Designing an antibody Fv against a DUF6922 domain

This site poses a mixed chemical problem. Hydrophobic side chains need covering, but they lie beside loops whose backbone groups need hydrogen-bond partners if they are to give up water. The target is a DUF6922 domain-containing protein from the Parcubacteria group, possibly just one domain of it. All structures and changes in binding described here come from computation, and none has been measured.

Target sequence: MKHMRKIPQKLQPFLWSKNVRELDLKRDKNYIIPQILAFGSLKEIKWLLKVYGKSKTRKVFLENPQPIFTASLLHFVKNFVLDIRRKEIDEKKYLTNIIGTAR

Starting antibody: VH: QVQLVESGGGLVKPGGSLRLSCAASGFTFSNYPMTWIRQAPGQGLEWVSYINSDSSLTYYADSVKGRFTISRDNAKNSLFLQMNSLRVEDTAVYYCARLNKIGVLDVWGQGTTVTVSS VL: DIQMTQSPSSLSASVGDRVTITCRASQSIIYRLNWYQQKPGKAPKLLIYAASNLLSGVPSRFSGSGSGTDFTLTISSLQPEDFATYYCQQNYNPPKITFGQGTRLEIK

Backbone model:
Amino acid sequence: MKHMRKIPQKLQPFLWSKNVRELDLKRDKNYIIPQILAFGSLKEIKWLLKVYGKSKTRKVFLENPQPIFTASLLHFVKNFVLDIRRKEIDEKKYLTNIIGTAR
Amino acid sequence: QVQLVESGGGLVKPGGSLRLSCAASGFTFSNYPMTWIRQAPGQGLEWVSYINSDSSLTYYADSVKGRFTISRDNAKNSLFLQMNSLRVEDTAVYYCARLNKIGVLDVWGQGTTVTVSS
Amino acid sequence: DIQMTQSPSSLSASVGDRVTITCRASQSIIYRLNWYQQKPGKAPKLLIYAASNLLSGVPSRFSGSGSGTDFTLTISSLQPEDFATYYCQQNYNPPKITFGQGTRLEIK
């Protein structure tokens, strides 16, 4: 029951680049985990941790950096969700970089 | 460098059809969801449609649902909007826009004008 | 759908003034609120994302604040080139985004 469950349709807004009906929890963990950490509320993050466990969530986060976090969100995820404050990470790989064209 | 260019606008009678195109360059088009946004003369911005990167997920504003079809050809770096059963209220400038990895519309085309009039 | 209400609909101000435009969401969008500037005949241009993050190349006189349902765009010292229409836009549900109705800023 707690493993290999279908992804709830109510998560579709947070997983906007892929159709949730076509996602698999095991196969697509490298998409699902960063997306929910970056865009989910505490409710969705709680779901994520229940399904994957903290250890696997941390491993995927560390091995698959995505430049989708603001500095404050990255700080929150590192220190309060995943407890990886001891581990040095290259924050530039996680931080959003949108360059303006205001000419 | 990163660029979106719309085309296919024009004058059409109510009930007619048009197909808009949006050509993408300077980025890996197949990695990004795309949107259509429109703006009627003198009015605000209105979201029209969304398509994800592999076309497995599409959404439409209620005002166009059933009449418009969004599609993409990733091999040709092209986004499309097929507009059928056009109404006068569909008169607008139509923009294509890229949805980036954080869900923000960071690149817009310059727009193509659609005029629906008797 | 999440409704975005901007205030005011239009305003006039003088060069050098501090200008404030507000945007209210019909439900909490946390901080997933963007601001756009649109000049006549041009496509909208992103100024601020995630409520308060200024894009590189946008003048530092622009700033954004707020979270939850209430958001503010501030221009600290209005310049003549800031004449434009400003839109807020939520991306809490990115496939189904919505815009505020716009605020037309005129220079006295």

Antibody residues are marked heavy or light and numbered sequentially along each chain, and unmarked residues belong to the target. At the start, heavy CDR-H2 hydrogen bonds along the Trp16 to Asn19 loop, while light CDR-L3 rests on Pro13 and Trp16. Heavy Ile102 in CDR-H3 packs against Phe39, Ile68, Thr96 and Ile98. Light CDR-L1 meets the Ala38 to Ser41 stretch, and light CDR-L2 lies along the target's C-terminal tail. Each variant is built on the best design so far and compared with it.

1. Heavy Tyr50Asn shortens a CDR-H2 residue that hydrogen bonds to the backbone of Trp16. The model finds this variant less likely to bind. Heavy Asn50 makes no lasting contact, probably because it cannot reach as far as tyrosine. The bond from light Arg32 to the Ala38 backbone is lost, and the bond to the Ser17 backbone passes from heavy Asn52 to heavy Ser53. The starting design stays.

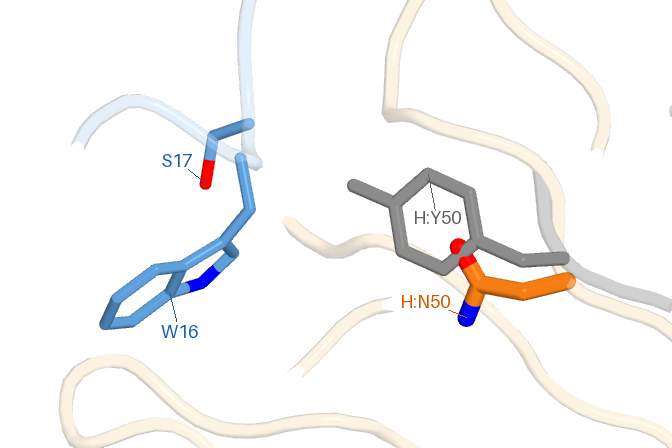
Heavy Tyr50Asn near target Trp16 and Ser17, with the old side chain in gray, the new one in orange and target residues in blue. Only one of the repeated predictions is pictured each time, with dashes for its possible hydrogen bonds; the discussion ignores those that don't recur across predictions.

2. Heavy Pro33Leu + heavy Tyr50Arg changes the same Trp16 partner, along with a CDR-H1 proline that only grazes Trp16 and Ser17. The pair is expected to reduce affinity and is dropped. Heavy Arg50 keeps the Trp16 backbone bond, and heavy Leu33 remains peripheral. However, heavy Asn52 loses its bond to Ser17, light Arg32 loses its bond to Ala38, and heavy Leu57 shifts from Gln12 to Lys18. Preserving one bond seems insufficient when its surroundings are disturbed, though either mutation could be responsible.

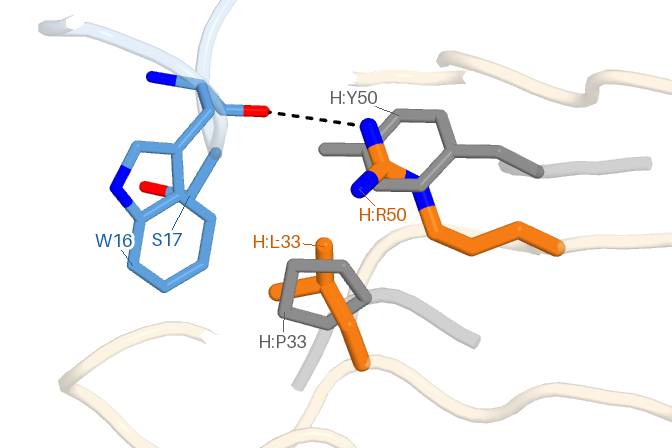
Heavy Tyr50Arg and heavy Pro33Leu beside target Trp16 and Ser17.

3. Light Leu55Ile moves the branch point of a CDR-L2 side chain that packs against Ile98 and Gly100. Predicted binding is essentially unchanged, so the leucine stays. Light Ile55 keeps Ile98 but lets go of Gly100, suggesting that this position tolerates some change of hydrophobic shape.

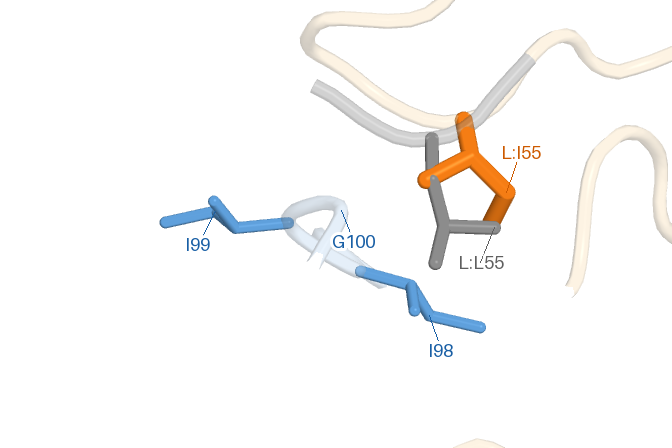
Light Leu55Ile with target Ile98, Ile99 and Gly100.

4. Heavy Ser56Asn + light Ile30Leu + light Asn53Gln touches CDR-H2, CDR-L1 and CDR-L2. Heavy Ser56 has a backbone hydrogen bond to Asn19, light Ile30 rests on Ser41, and light Asn53 just brushes Thr70. The combination is predicted to boost binding and becomes the best design so far. Heavy Asn56 keeps the Asn19 bond and adds one to Glu22, light Gln53 packs against Thr70, and light Leu30 has no persistent partner. Elsewhere, heavy Asp54 forms a salt bridge with Lys18 and light Tyr49 hydrogen bonds to Thr96. These gains presumably outweigh the loss of light Arg32's bonds to the Ala38 and Phe39 backbone, but no single mutation can take the credit.

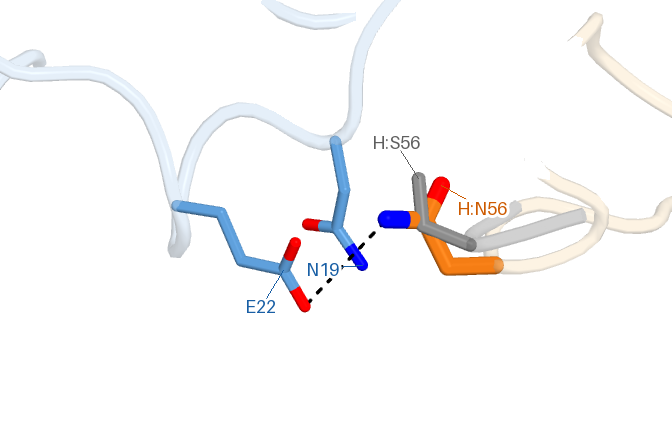
Heavy Ser56Asn next to target Asn19 and Glu22.

5. Heavy Asn52Ser + heavy Lys101Glu + light Leu30Ile shortens the residue bonded to the Ser17 backbone, reverses a CDR-H3 charge loosely adjoining Trp16, Gln35, Phe39, Gln66 and Ile68, and reverts a leucine with no stable contact. This is expected to hurt binding, and none of it is kept. Heavy Ser52 no longer makes the Ser17 bond, while heavy Glu101 and light Ile30 find no firm partners. The heavy Asp54 salt bridge disappears, although light Arg32 regains its Phe39 bond. A looser CDR-H2 is one plausible cause, and the new negative charge is another.

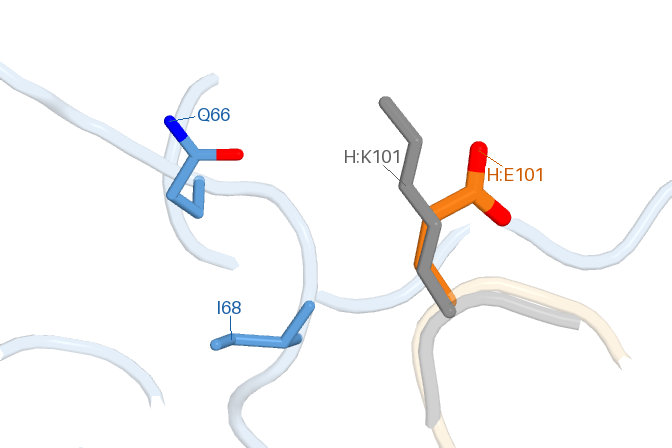
Heavy Lys101Glu near target Gln66 and Ile68.

6. Heavy Pro33Ser + heavy Gly103Leu + light Pro95Phe remodels the surroundings of Trp16, which the two heavy residues skim and light Pro95 packs against. By the model, the variant is about as likely to bind as before, so it is not adopted. Heavy Leu103 now presses on Trp16, light Phe95 spans Gln12, Pro13 and Trp16, and heavy Ser33 stays marginal. Other contacts appear too, but light Gln53 leaves Thr70 and light Asn93 leaves Pro13. The gains and losses may simply cancel.

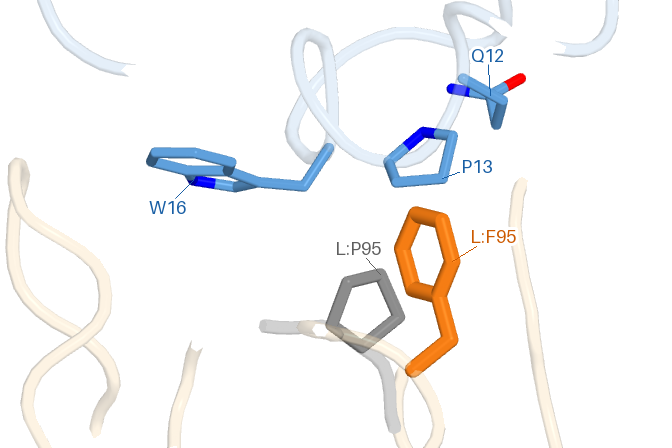
Light Pro95Phe with target Gln12, Pro13 and Trp16.

7. Heavy Leu57Ser + heavy Leu99Phe + light Arg32Ser replaces a leucine resting on Gln12, a CDR-H3 leucine at the edge of Trp16, and an arginine lying against Phe39. Binding is predicted to diminish sharply, and the variant is discarded. The model cannot place the antibody reliably, so no new contacts can be read. The serines may remove needed packing, or the phenylalanine may crowd Trp16.

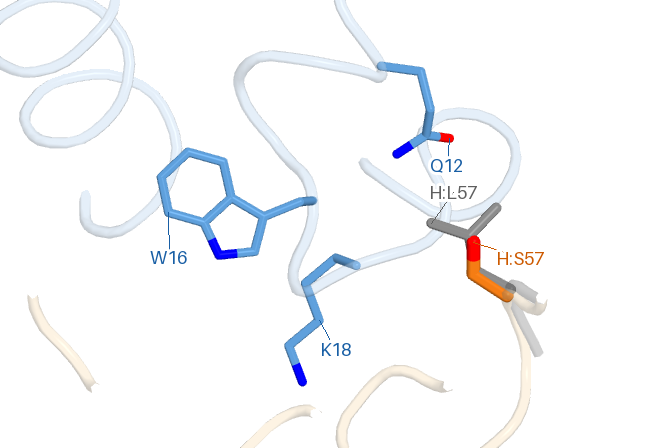
Heavy Leu57Ser, with the variant superimposed on the earlier design's pose, near target Gln12, Trp16 and Lys18.

8. Light Ile97Thr makes a CDR-L3 residue smaller and more polar at a position with no regular target contact. It is expected to enhance affinity and is carried forward. The threonine has no regular contact either, so the interface does not explain the gain. An effect on the loop's own shape is possible.

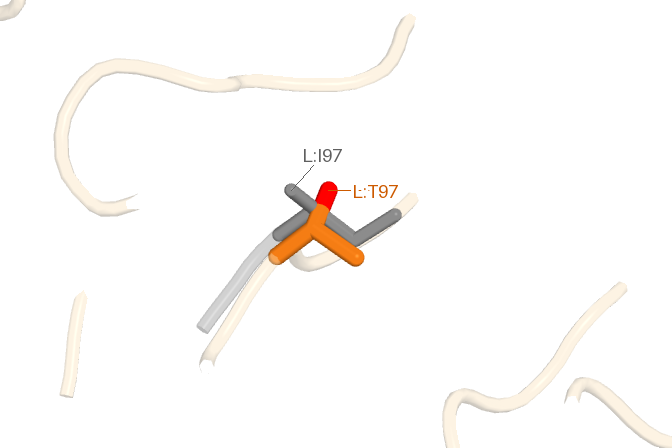
Light Ile97Thr, with no target residue close enough to show.

9. Heavy Ser53Gln + heavy Leu57Pro + light Arg32Thr changes a serine on the fringe of Ser17 and the residues covering Gln12 and Phe39. The model rates this variant much less likely to bind, and it is set aside. Heavy Gln53 and heavy Pro57 only graze Ser17, and light Thr32 holds nothing. Heavy Asn56 also loses its Asn19 bond, perhaps because the neighboring proline constrains the backbone, and light Asn93 comes off Pro13. As in variant 7, heavy 57 and light 32 shrink together, which points to their packing without separating their roles.

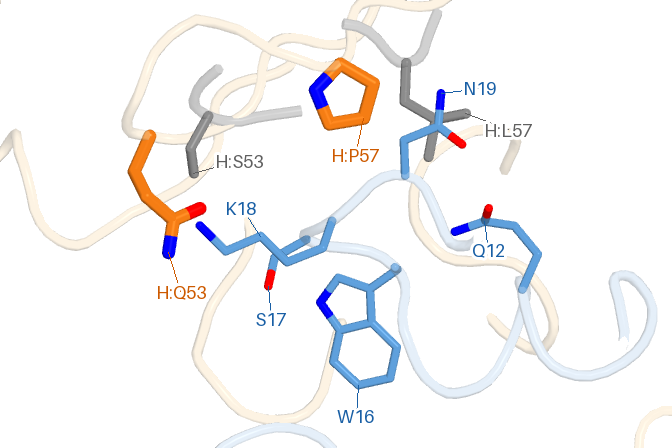
Heavy Leu57Pro and heavy Ser53Gln beside target Gln12, Trp16, Ser17, Lys18 and Asn19.

10. Heavy Leu57Trp alone enlarges the side chain that sits on Gln12. Predicted affinity falls, so the leucine remains. Heavy Trp57 packs against Asn19 instead of Gln12. The indole probably cannot settle where leucine does, suggesting that this spot calls for a particular size as well as hydrophobicity.

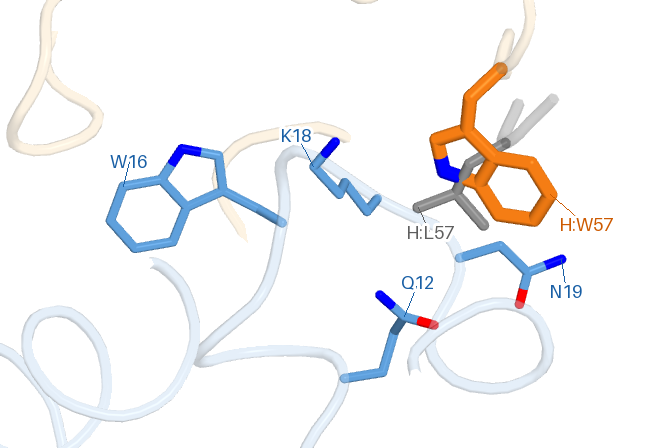
Heavy Leu57Trp among target Gln12, Trp16, Lys18 and Asn19.

11. Heavy Lys101Asn + light Pro95Leu removes a charge lying loosely by Trp16, Gln35, Phe39 and Ile68, and replaces a proline packed against Trp16. The pair is expected to help binding and becomes the best design so far. Light Leu95 covers Gln12, Pro13 and Trp16, light Tyr31 picks up Leu73, and heavy Asn101 makes only glancing contacts. Broader packing and less charge near hydrophobic residues could both contribute. Light Phe95 reached the same residues in variant 6 without a net gain, so coverage alone is no guarantee.

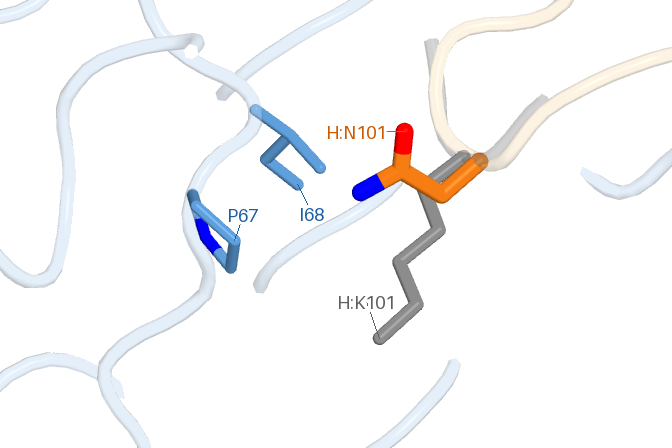
Heavy Lys101Asn near target Pro67 and Ile68.

12. Heavy Asn56Ser reverts the residue that bonds to Asn19 through its backbone and also to Glu22. The change is predicted to make little difference, and the asparagine is retained. Heavy Ser56 keeps only the Asn19 bond, while heavy Asn101 settles against Ile68 and light Tyr31 leaves Leu73. The Glu22 bond therefore looks dispensable here, perhaps because water can readily replace it.

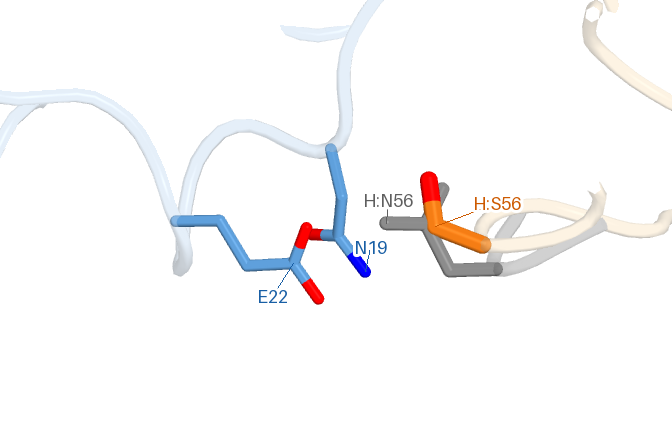
Heavy Asn56Ser with target Asn19 and Glu22.

13. Heavy Asn52Tyr puts an aromatic ring in place of the amide bonded to the Ser17 backbone. This mutation is expected to reduce affinity and is not kept. Heavy Tyr52 hydrogen bonds to Gln12 and packs along Trp16, Ser17 and Lys18, but gives up the Ser17 bond. Heavy Asn52 also lost that bond in variants 1, 2 and 5, so a well-placed amide seems worth more here than extra surface.

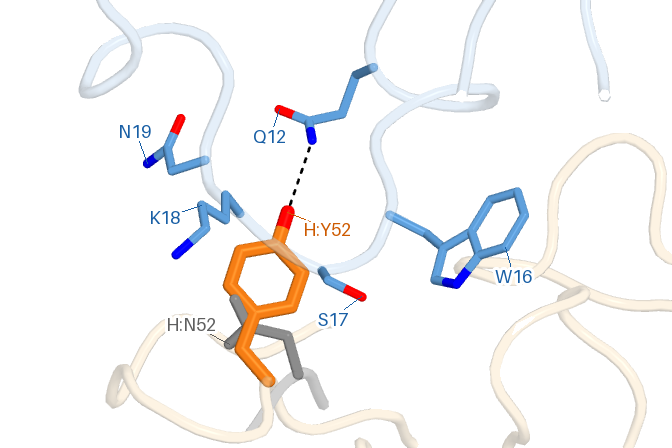
Heavy Asn52Tyr alongside target Gln12, Trp16, Ser17, Lys18 and Asn19.

14. Light Leu55Asn + light Leu95Asp swaps two leucines for polar residues, one on Ile98 and Gly100 and the other on Gln12, Pro13 and Trp16. The variant is predicted to diminish binding greatly, so both leucines stay. Light Asn55 detaches, light Asp95 retains only Trp16, and light Tyr49 loses its Thr96 bond. Lost hydrophobic packing and a carboxylate pressed against an indole are likely costs, though their shares are unknown.

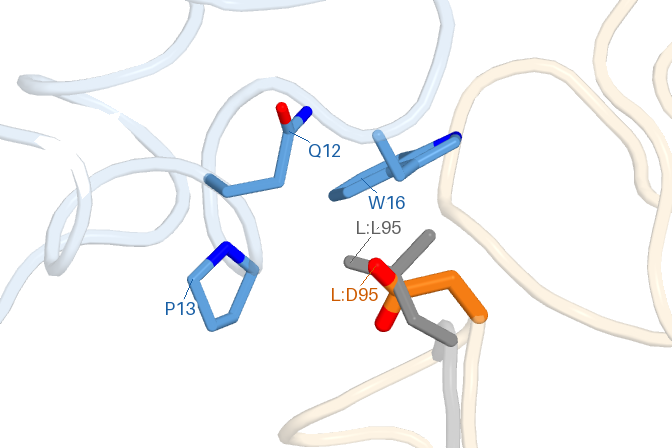
Light Leu95Asp near target Gln12, Pro13 and Trp16.

15. Heavy Asn101Gln + light Leu55Phe lengthens an amide that skims Trp16, Phe39, Pro67 and Ile68, and enlarges the leucine on Ile98 and Gly100. It is expected neither to help nor to hurt appreciably, and is not adopted. Heavy Gln101 remains loosely engaged, while light Phe55 moves onto Ile99. Heavy Ile102's packing and light Tyr49's bond at Thr96 are both lost. The new contact may compensate, consistent with the tail accepting several hydrophobic shapes.

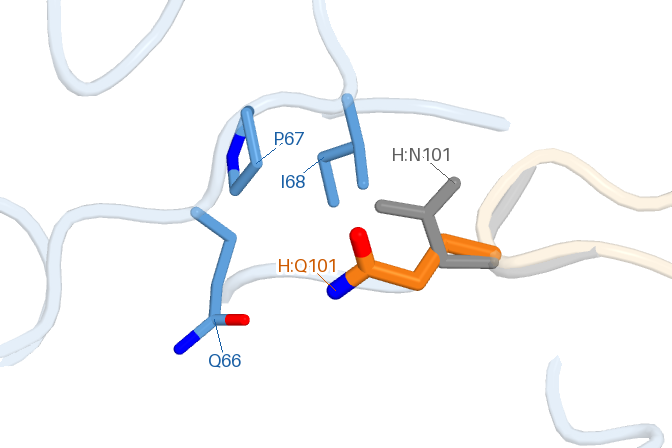
Heavy Asn101Gln by target Gln66, Pro67 and Ile68.

The best design overall is variant 11, which carries heavy Ser56Asn + heavy Lys101Asn + light Ile30Leu + light Asn53Gln + light Pro95Leu + light Ile97Thr. By the model it is far more likely to bind than the starting antibody, and its interface is predicted with confidence.

Final antibody: VH: QVQLVESGGGLVKPGGSLRLSCAASGFTFSNYPMTWIRQAPGQGLEWVSYINSDSNLTYYADSVKGRFTISRDNAKNSLFLQMNSLRVEDTAVYYCARLNNIGVLDVWGQGTTVTVSS VL: DIQMTQSPSSLSASVGDRVTITCRASQSILYRLNWYQQKPGKAPKLLIYAASQLLSGVPSRFSGSGSGTDFTLTISSLQPEDFATYYCQQNYNPLKTTFGQGTRLEIK

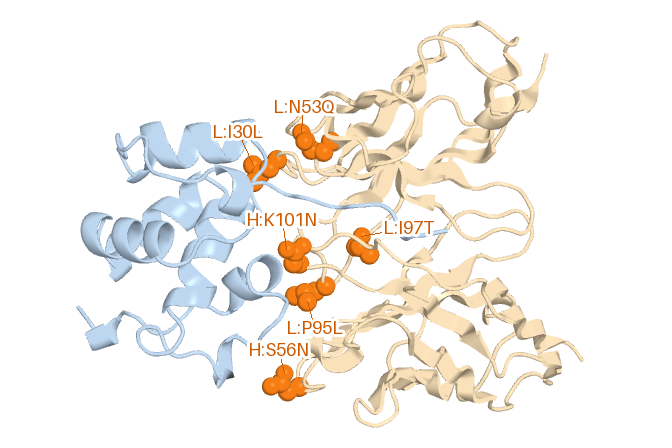
The whole final complex, with the target in pale blue, the antibody in pale orange and side chains that differ from the start as orange spheres.

The predictions favor precise polar partners along the Trp16 to Asn19 loop: heavy Tyr50 for the Trp16 backbone, heavy Asn52 for the Ser17 backbone, and either asparagine or serine at heavy 56. Next to them, they favor medium-sized hydrophobic side chains, with heavy Leu57 on Gln12 and light Leu95 across Gln12, Pro13 and Trp16.

On the rest of the site, the favored design keeps the long light Arg32 against Phe39, a neutral amide at heavy 101, and a hydrophobic residue at light 55, where leucine, isoleucine and phenylalanine all appear acceptable. Heavy Ile102 and light Tyr49 cover Thr96 and Ile98, though neither is tested by mutation. Threonine is preferred to isoleucine at light 97 for reasons the contacts leave open.

The predictions argue against shortening heavy Tyr50, adding bulk at heavy 52 or 57, shrinking heavy 57 and light 32 together, and making light 55 and 95 both polar.